The target is a DNA-binding transcriptional regulator of the MarR family. The site in question is mostly helical, a patch of hydrophobic side chains bordered by polar and charged ones.

Target sequence: MKHRLVYLLNVGHRRLQRWSQARAARGGVTAAQSGLLFFLGTHDGALMSEAAAALDLGAPGMSGLADRTERAGLIERRADENDGRASRLWLTDAGRSARQRAKAGMTDLNARLTEGFTEAEIDVVARWLTSLQTRFPVAGDEGDGGDGGDERDERDD

The starting design was a 63-residue minibinder that met this site with two helices and the loop between them.

Starting sequence: GEDDEDDLSDEEYDRRTERIQSRYVFRALLYMHNQGMDPGSPEGLRVLRRAWRRARREVRQLR

The predicted pose of the binder on its target:
């Protein structure tokens, strides 16, 4: 049923995206917030300027993300001891917990996706889905497989 | 309506910004998961940086 496979693929993708966003809105953490929490997991107490540089956020973008994450109770903003005009970002206990749940969430997602199917059945599905990458190449795959962006970003795969 | 795309309130701009950022970061997290990559590692943070850079390009189209 070739017709149903394209439809099912599109619906499944959209459902997964909506489910992930709805879970974040229902007291979870958005993916953007999770990214900040992952950074702070290895850079707790970083200056806002350091976080902005590390994540390639502009100052307004960093301020907005920090505001939303602080409102969610996941970080605290404190004045720097040596420069009272600078702010440092610290994980709260809730933030550390949210970071761990975000880290585990992809594993949980795979378990949810495979529920009710045998390992052999999932192997067939995985092989089929993987094959689509070679059957439907896009221009970026041949010349843009690296981490692209600035002048150091050479596309030689 | 169409005012949401051409003349966005600050609230709607922030909401759309969060949605765009989360879409790109979610894709990066999937990529890192498939590679066995820790998101907090130097490699993982580089992937996250690229995701935010791409999100910023789209966010600039809001205003």

Every structure and binding outcome here is a prediction, with no experimental measurement behind it. Each mutant was compared with its parent, the best design so far, and its mutations were carried forward only if it became the new parent. Mutations always refer to the binder.

## His33Ala

His33, on the binder's first helix, rested against target Met106 and Thr107. With alanine in its place, predicted recognition of the target improved, and this mutant became the parent. Ala33 kept only the Met106 contact, which suggests that a small side chain fitted here more comfortably than a bulky, polar ring.

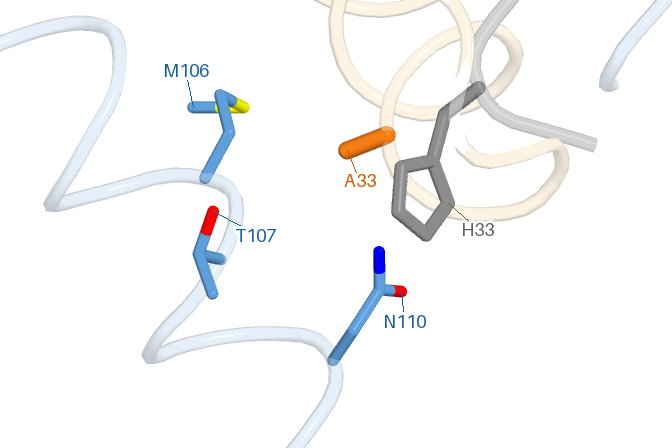
His33Ala beside target Met106, Thr107 and Asn110, with the old side chain gray, the new one orange and target residues blue. In every panel, a dashed line is a polar contact in that particular model; the discussion ignores those that don't recur across predictions.

## Tyr31His, Leu48Gln, Arg53Met and Arg54Glu

Tyr31 had no steady partner. On the second helix, Leu48 grazed target Gly35 and Leu55, while Arg53 and Arg54 formed salt bridges with target Asp56 and Asp144, respectively. The mutant's predicted affinity came out about even with the parent's.

Gln48 hydrogen-bonded to the backbone of target Gly35. Both salt bridges disappeared, but binder Arg49 formed its own with target Asp56, so gains may have offset losses.

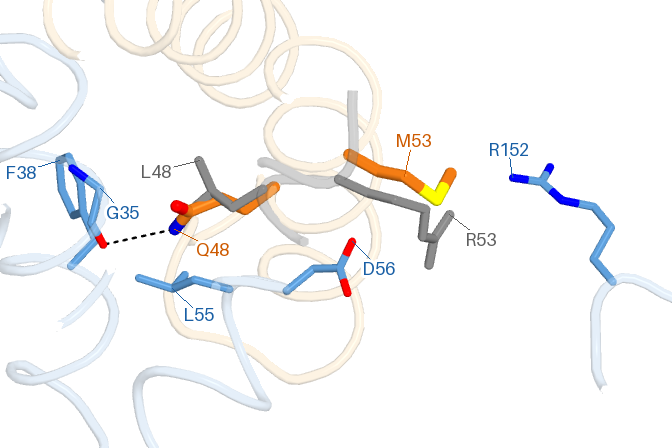
Arg53Met and Leu48Gln with target Gly35, Phe38, Leu55 and Asp56.

## Arg53Gln

This time Arg53, the partner of target Asp56, changed alone. When glutamine was introduced, modelled binding weakened. Gln53 still reached Asp56, but through a neutral hydrogen bond. Charge pairing probably mattered here, and unlike in the previous mutant, no replacement salt bridge appeared.

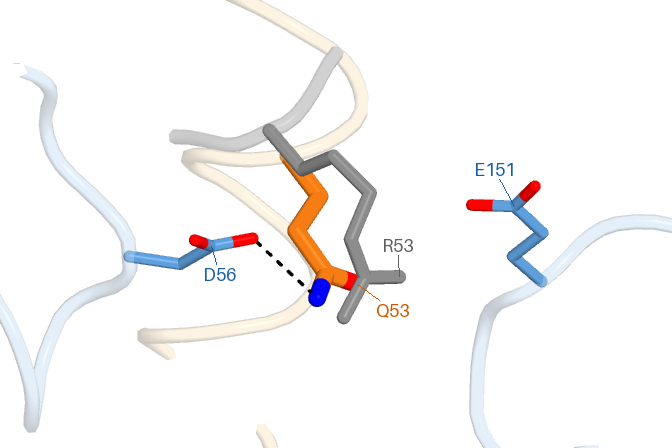
Arg53Gln with target Asp56 and Glu151.

## Asp14Asn, Val47Ile, Arg49Ile and Arg54Gln

Asp14 brushed target Arg68, Val47 had no steady contact, Arg49 lay along target Ala54, Leu55 and Asp56, and Arg54 paired with target Asp144. Together, these mutations sharply reduced predicted binding.

The binder shifted, Ile49 retained only Ala54, and binder Gly40 lost its backbone hydrogen bond to target Thr42. Losing the long reach of Arg49 may have contributed, though that change was not tested alone.

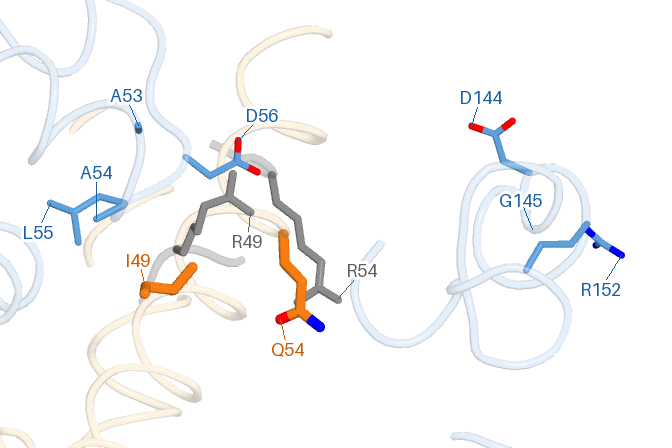
Arg49Ile and Arg54Gln with target Ala54, Leu55, Asp56 and Asp144.

## Leu30Phe, Arg49Phe, Arg54Leu and Arg56Tyr

Leu30 touched target Leu109, and Arg49 lay along target Ala54 through Asp56. Arg54 and Arg56 formed salt bridges with target Asp144 and Asp56, respectively. With all four replaced, predicted recognition deteriorated severely.

The binder could no longer be placed reliably, leaving no new contacts to interpret. Removing three arginines near acidic target residues is one plausible cause, and crowding by the new rings is another.

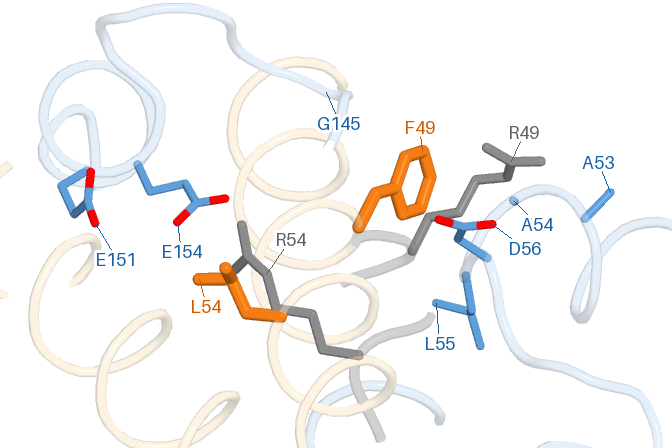
Arg49Phe and Arg54Leu with target Ala53, Ala54, Leu55 and Asp56.

## Leu45Met

Leu45, on the second helix, sat against target Phe39. The methionine mutant's computed affinity came out far behind the parent's. Met45 still touched Phe39, but the binder shifted, separating its Arg49 from target Ala54 and its Trp52 from target Gly35. Branched leucine may have seated the helix in a way that flexible methionine could not.

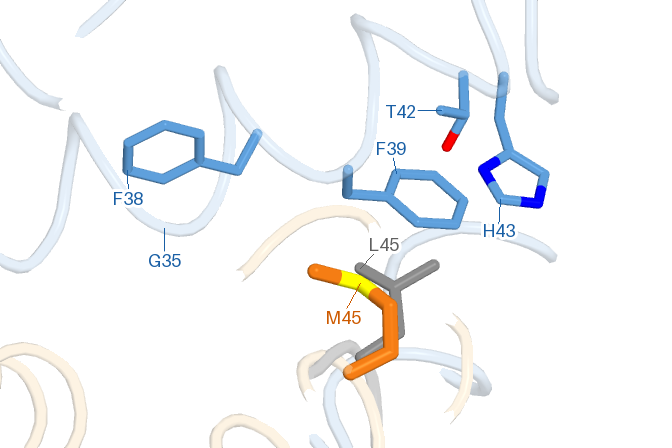
Leu45Met with target Phe38, Phe39, Thr42 and His43.

## Ala33Val

The alanine adopted earlier touched target Met106. When valine was put there, predicted binding weakened. Val33 reached target Asn110 as well, but the binder moved, and its Phe26 traded target Met106 for Leu16. With both histidine and valine behind alanine, space at this position appeared to be tight.

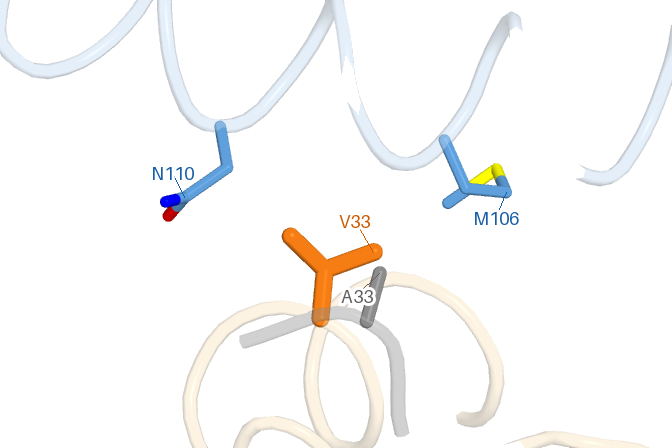
Ala33Val with target Met106 and Asn110.

## Trp52Lys

Trp52, on the second helix, nestled among target Ala32, Gly35, Leu55, Leu57 and Leu65. Lysine here greatly reduced modelled binding, and no dependable arrangement of the complex emerged. The likely problem was replacing a broad ring with a charged group, which is costly to bury among nonpolar residues.

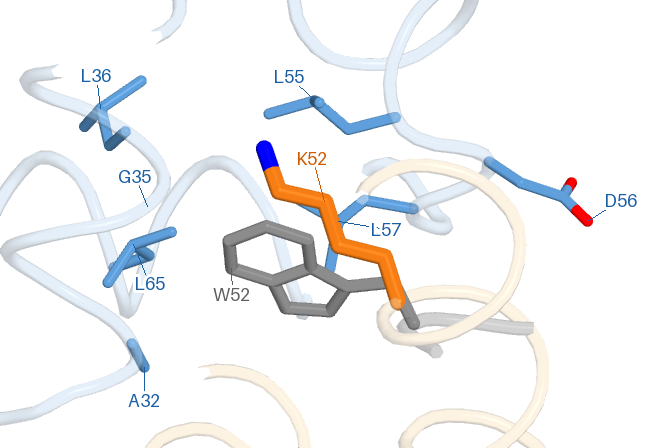
Trp52Lys, overlaid on the parent's pose, with target Ala32, Leu55, Leu57 and Leu65.

## Arg27Ala

Arg27, on the first helix, had no lasting contact with the target. Once it was changed to alanine, predicted recognition improved, making this mutant the parent. Ala27 had no steady partner either, although binder Leu30 gained a contact with target Asn110. The contacts do not clearly explain the benefit, which may have been indirect.

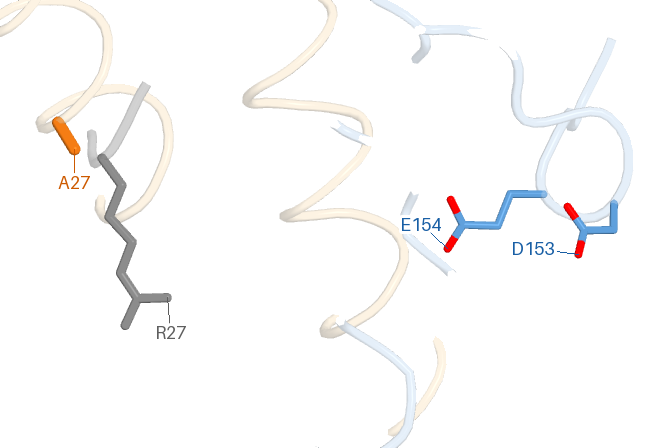
Arg27Ala with target Asp153 and Glu154.

## Phe26Thr

Phe26, on the first helix, pressed against target Leu16, Ser20, Met106 and Leu109. The threonine mutant's predicted affinity fell behind the parent's. Thr26 touched only target Gln17, and binder Leu30 exchanged target Asn110 for Leu16. Threonine was probably too small and polar to cover this largely hydrophobic patch.

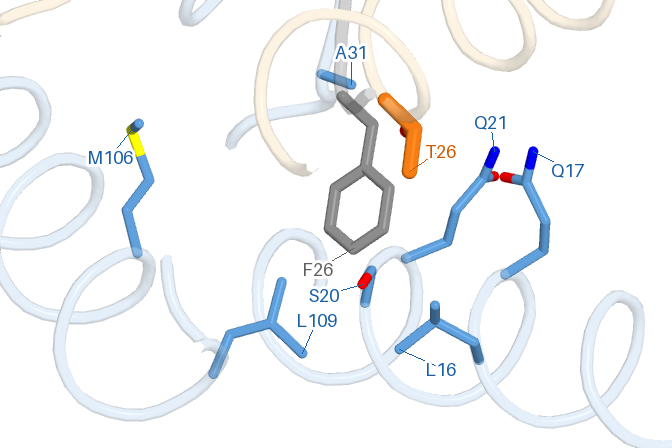
Phe26Thr with target Leu16, Gln17, Ser20, Met106 and Leu109.

## Glu18Tyr, Leu29Met, Leu48His and Arg57Lys

Glu18 made a hydrogen bond to target Thr30 and a salt bridge with target Arg68. Leu29 lay against target Phe38 and Met106, Leu48 skimmed target Gly35 and Leu55, and Arg57 had no steady partner. When these mutations entered the parent, computed binding was greatly weakened.

The binder's position became too uncertain to assign contacts. Losing the polar interactions of Glu18 was a plausible cause, but the other changes could have shared the blame.

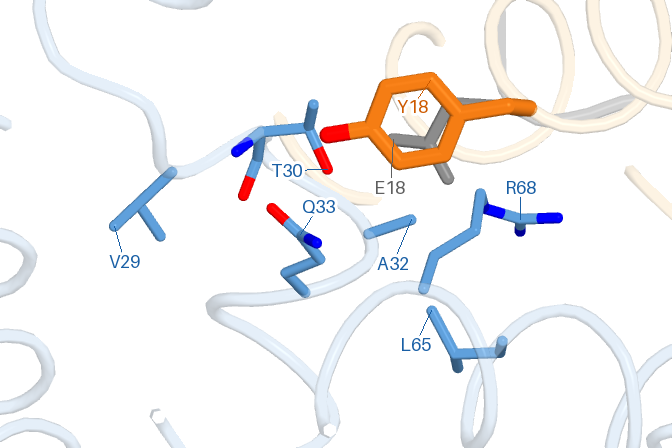
Glu18Tyr, overlaid on the parent's pose, with target Thr30, Ala32, Leu65 and Arg68.

## Asp14Glu, Trp52Leu, Arg56Met and Arg57Lys

Asp14 only just reached target Arg68, Trp52 occupied the target's leucine-rich patch, Arg56 paired with target Asp56, and Arg57 lacked a steady contact. This combination did not appreciably alter predicted binding.

Leu52 kept only target Leu55 and Leu57, and Met56 gave up the salt bridge to touch Leu57. Meanwhile, Glu14 formed a salt bridge with target Arg68, Lys57 grazed target Asp157, and binder Leu48 settled against target Gly35. These gains may have balanced the losses, and leucine, unlike lysine, kept position 52 hydrophobic.

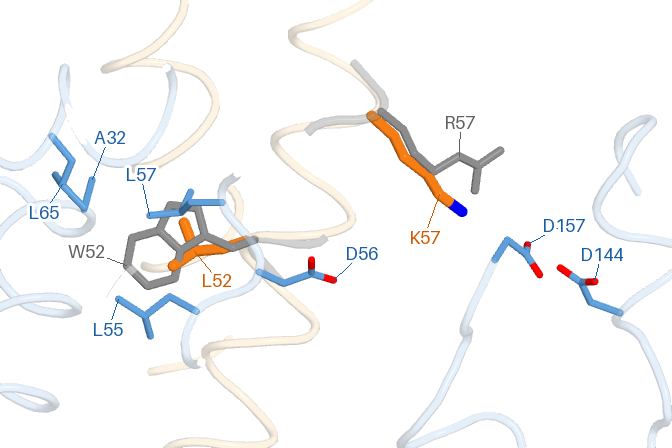
Trp52Leu and Arg57Lys with target Leu55, Leu57, Leu65 and Asp157.

## Arg60Val

Arg60, near the end of the second helix, had no consistent target contact. With valine there, modelled recognition continued essentially unaltered. Val60 found no partner either, suggesting that the position contributed little in this parent.

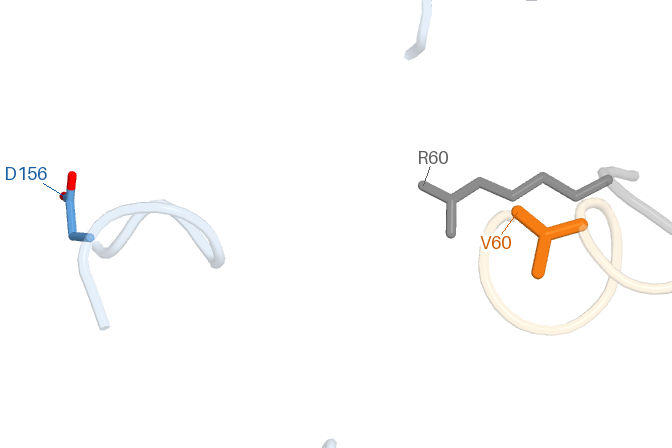
Arg60Val with target Asp156.

## Glu18Gln

Glu18, which linked the first helix to target Thr30 and Arg68, now changed alone. The mutant's predicted affinity came out far below the parent's. Gln18 still leaned on Arg68, but the salt bridge and the Thr30 hydrogen bond were gone, as was the bridge from binder Arg53 to target Asp56. Since glutamine is nearly the same size as glutamate, the charged carboxylate was probably what mattered.

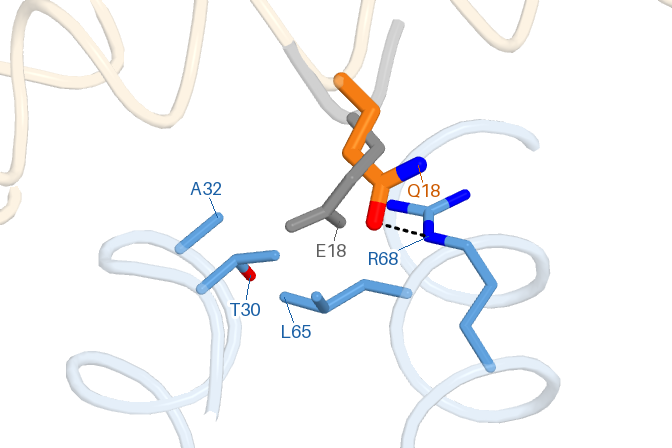
Glu18Gln with target Thr30, Ala32, Leu65 and Arg68.

## Phe26Leu, Ala27Ile, Trp52Phe and Arg54Pro

Phe26 touched target Leu16, Ser20, Met106 and Leu109, and Trp52 sat in the leucine-rich patch. Neither Ala27 nor Arg54 had a steady contact in this parent. When the four mutations were introduced, predicted binding improved, and all were carried into the new parent.

Leu26 met target Gln17, Ser20 and Met106, while Phe52 retained target Ala32, Leu55, Leu57 and Leu65. Ile27 brushed target His13 and Gln17, and Pro54 had no partner. Elsewhere, binder Asp14 gained contact with target Arg68 and a salt bridge with target Arg71, and the backbone of binder Arg23 hydrogen-bonded to target Gln17. Smaller hydrophobic residues at 26 and 52 may have let the first helix settle better, but no single mutation can take the credit.

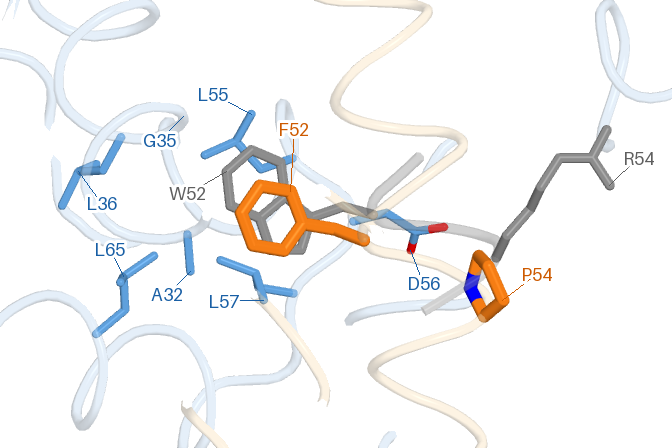
Trp52Phe and Arg54Pro with target Ala32, Leu55, Leu57 and Leu65.

## Leu26Ser

The newly adopted Leu26 contacted target Gln17, Ser20 and Met106. Serine in its place reduced computed binding. Ser26 only skimmed target Ser20 and Ala31. Binder Leu30 lost target Met106 and Asn110, although binder Pro39 picked up Met106. As with threonine, a small polar residue seemed unable to fill the space.

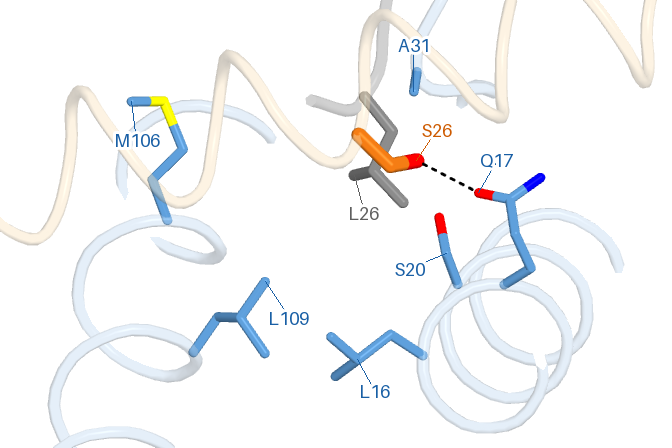
Leu26Ser with target Gln17, Ser20, Ala31 and Met106.

## Arg50Ala

Arg50, on the second helix, formed a salt bridge with Asp144 in a target loop. After the change to alanine, predicted recognition stayed about the same. Ala50 made no steady contact, so the bridge was apparently worth little, as is common for charge pairs exposed to water.

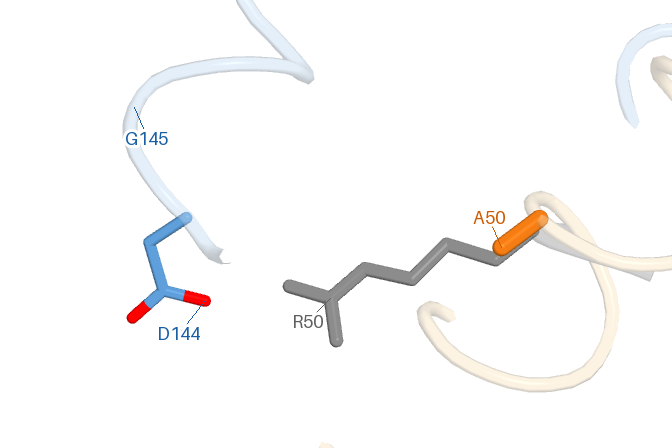
Arg50Ala with target Asp144 and Gly145.

## Asp38Ser

Asp38, in the binder's loop, paired with target Lys103. The serine mutant's predicted affinity came out roughly level with the parent's. Ser38 made only glancing contact with Lys103, suggesting that this salt bridge was also dispensable.

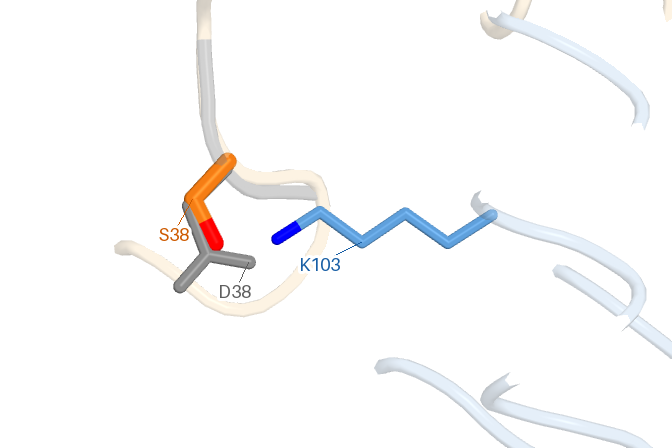
Asp38Ser with target Lys103.

## What the predictions favor

The best design overall carried Phe26Leu, Arg27Ile (by way of alanine), His33Ala, Trp52Phe and Arg54Pro. It was predicted to bind far better than the starting design, with a confidently modelled interface.

Final sequence: GEDDEDDLSDEEYDRRTERIQSRYVLIALLYMANQGMDPGSPEGLRVLRRAFRPARREVRQLR

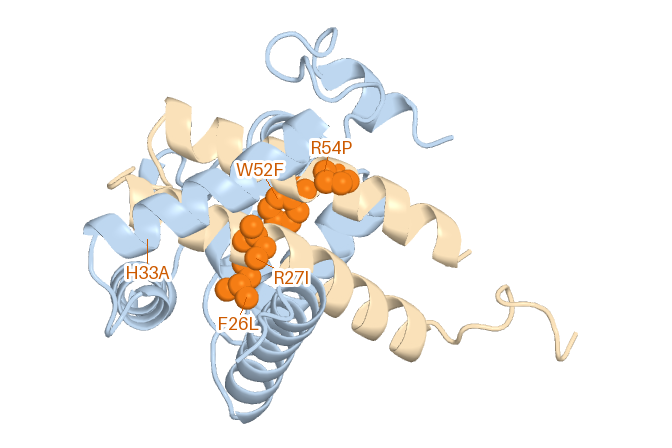
The final complex, with the target pale blue, the binder pale orange and side chains that differ from the start shown as orange spheres.

On the binder's first helix, the predictions favor glutamate at 18, facing target Thr30 and Arg68. They also favor a substantial hydrophobic residue at 26, leucine or phenylalanine, and a small alanine at 33, both against target Met106. Alanine beat arginine at 27 for unclear reasons. Binder Val25, Leu29 and Leu30 completed the nonpolar face, though none was changed alone.

On the second helix, they favor leucine at 45 against target Phe39, a hydrophobic residue at 52 against target Leu55 and Leu57, and arginine within reach of target Asp56, as at position 53. The salt bridges from binder positions 38 and 50 each appeared optional. Pro54 arrived with other mutations and should not be read as an endorsement of proline in helices.

The changes to avoid are neutralizing position 18, putting a small polar residue at 26, enlarging 33, placing lysine at 52 or stripping away the positive charge that faces target Asp56. Even mild-looking swaps deserve caution, since Glu18Gln and Leu45Met each caused a large loss in predicted binding.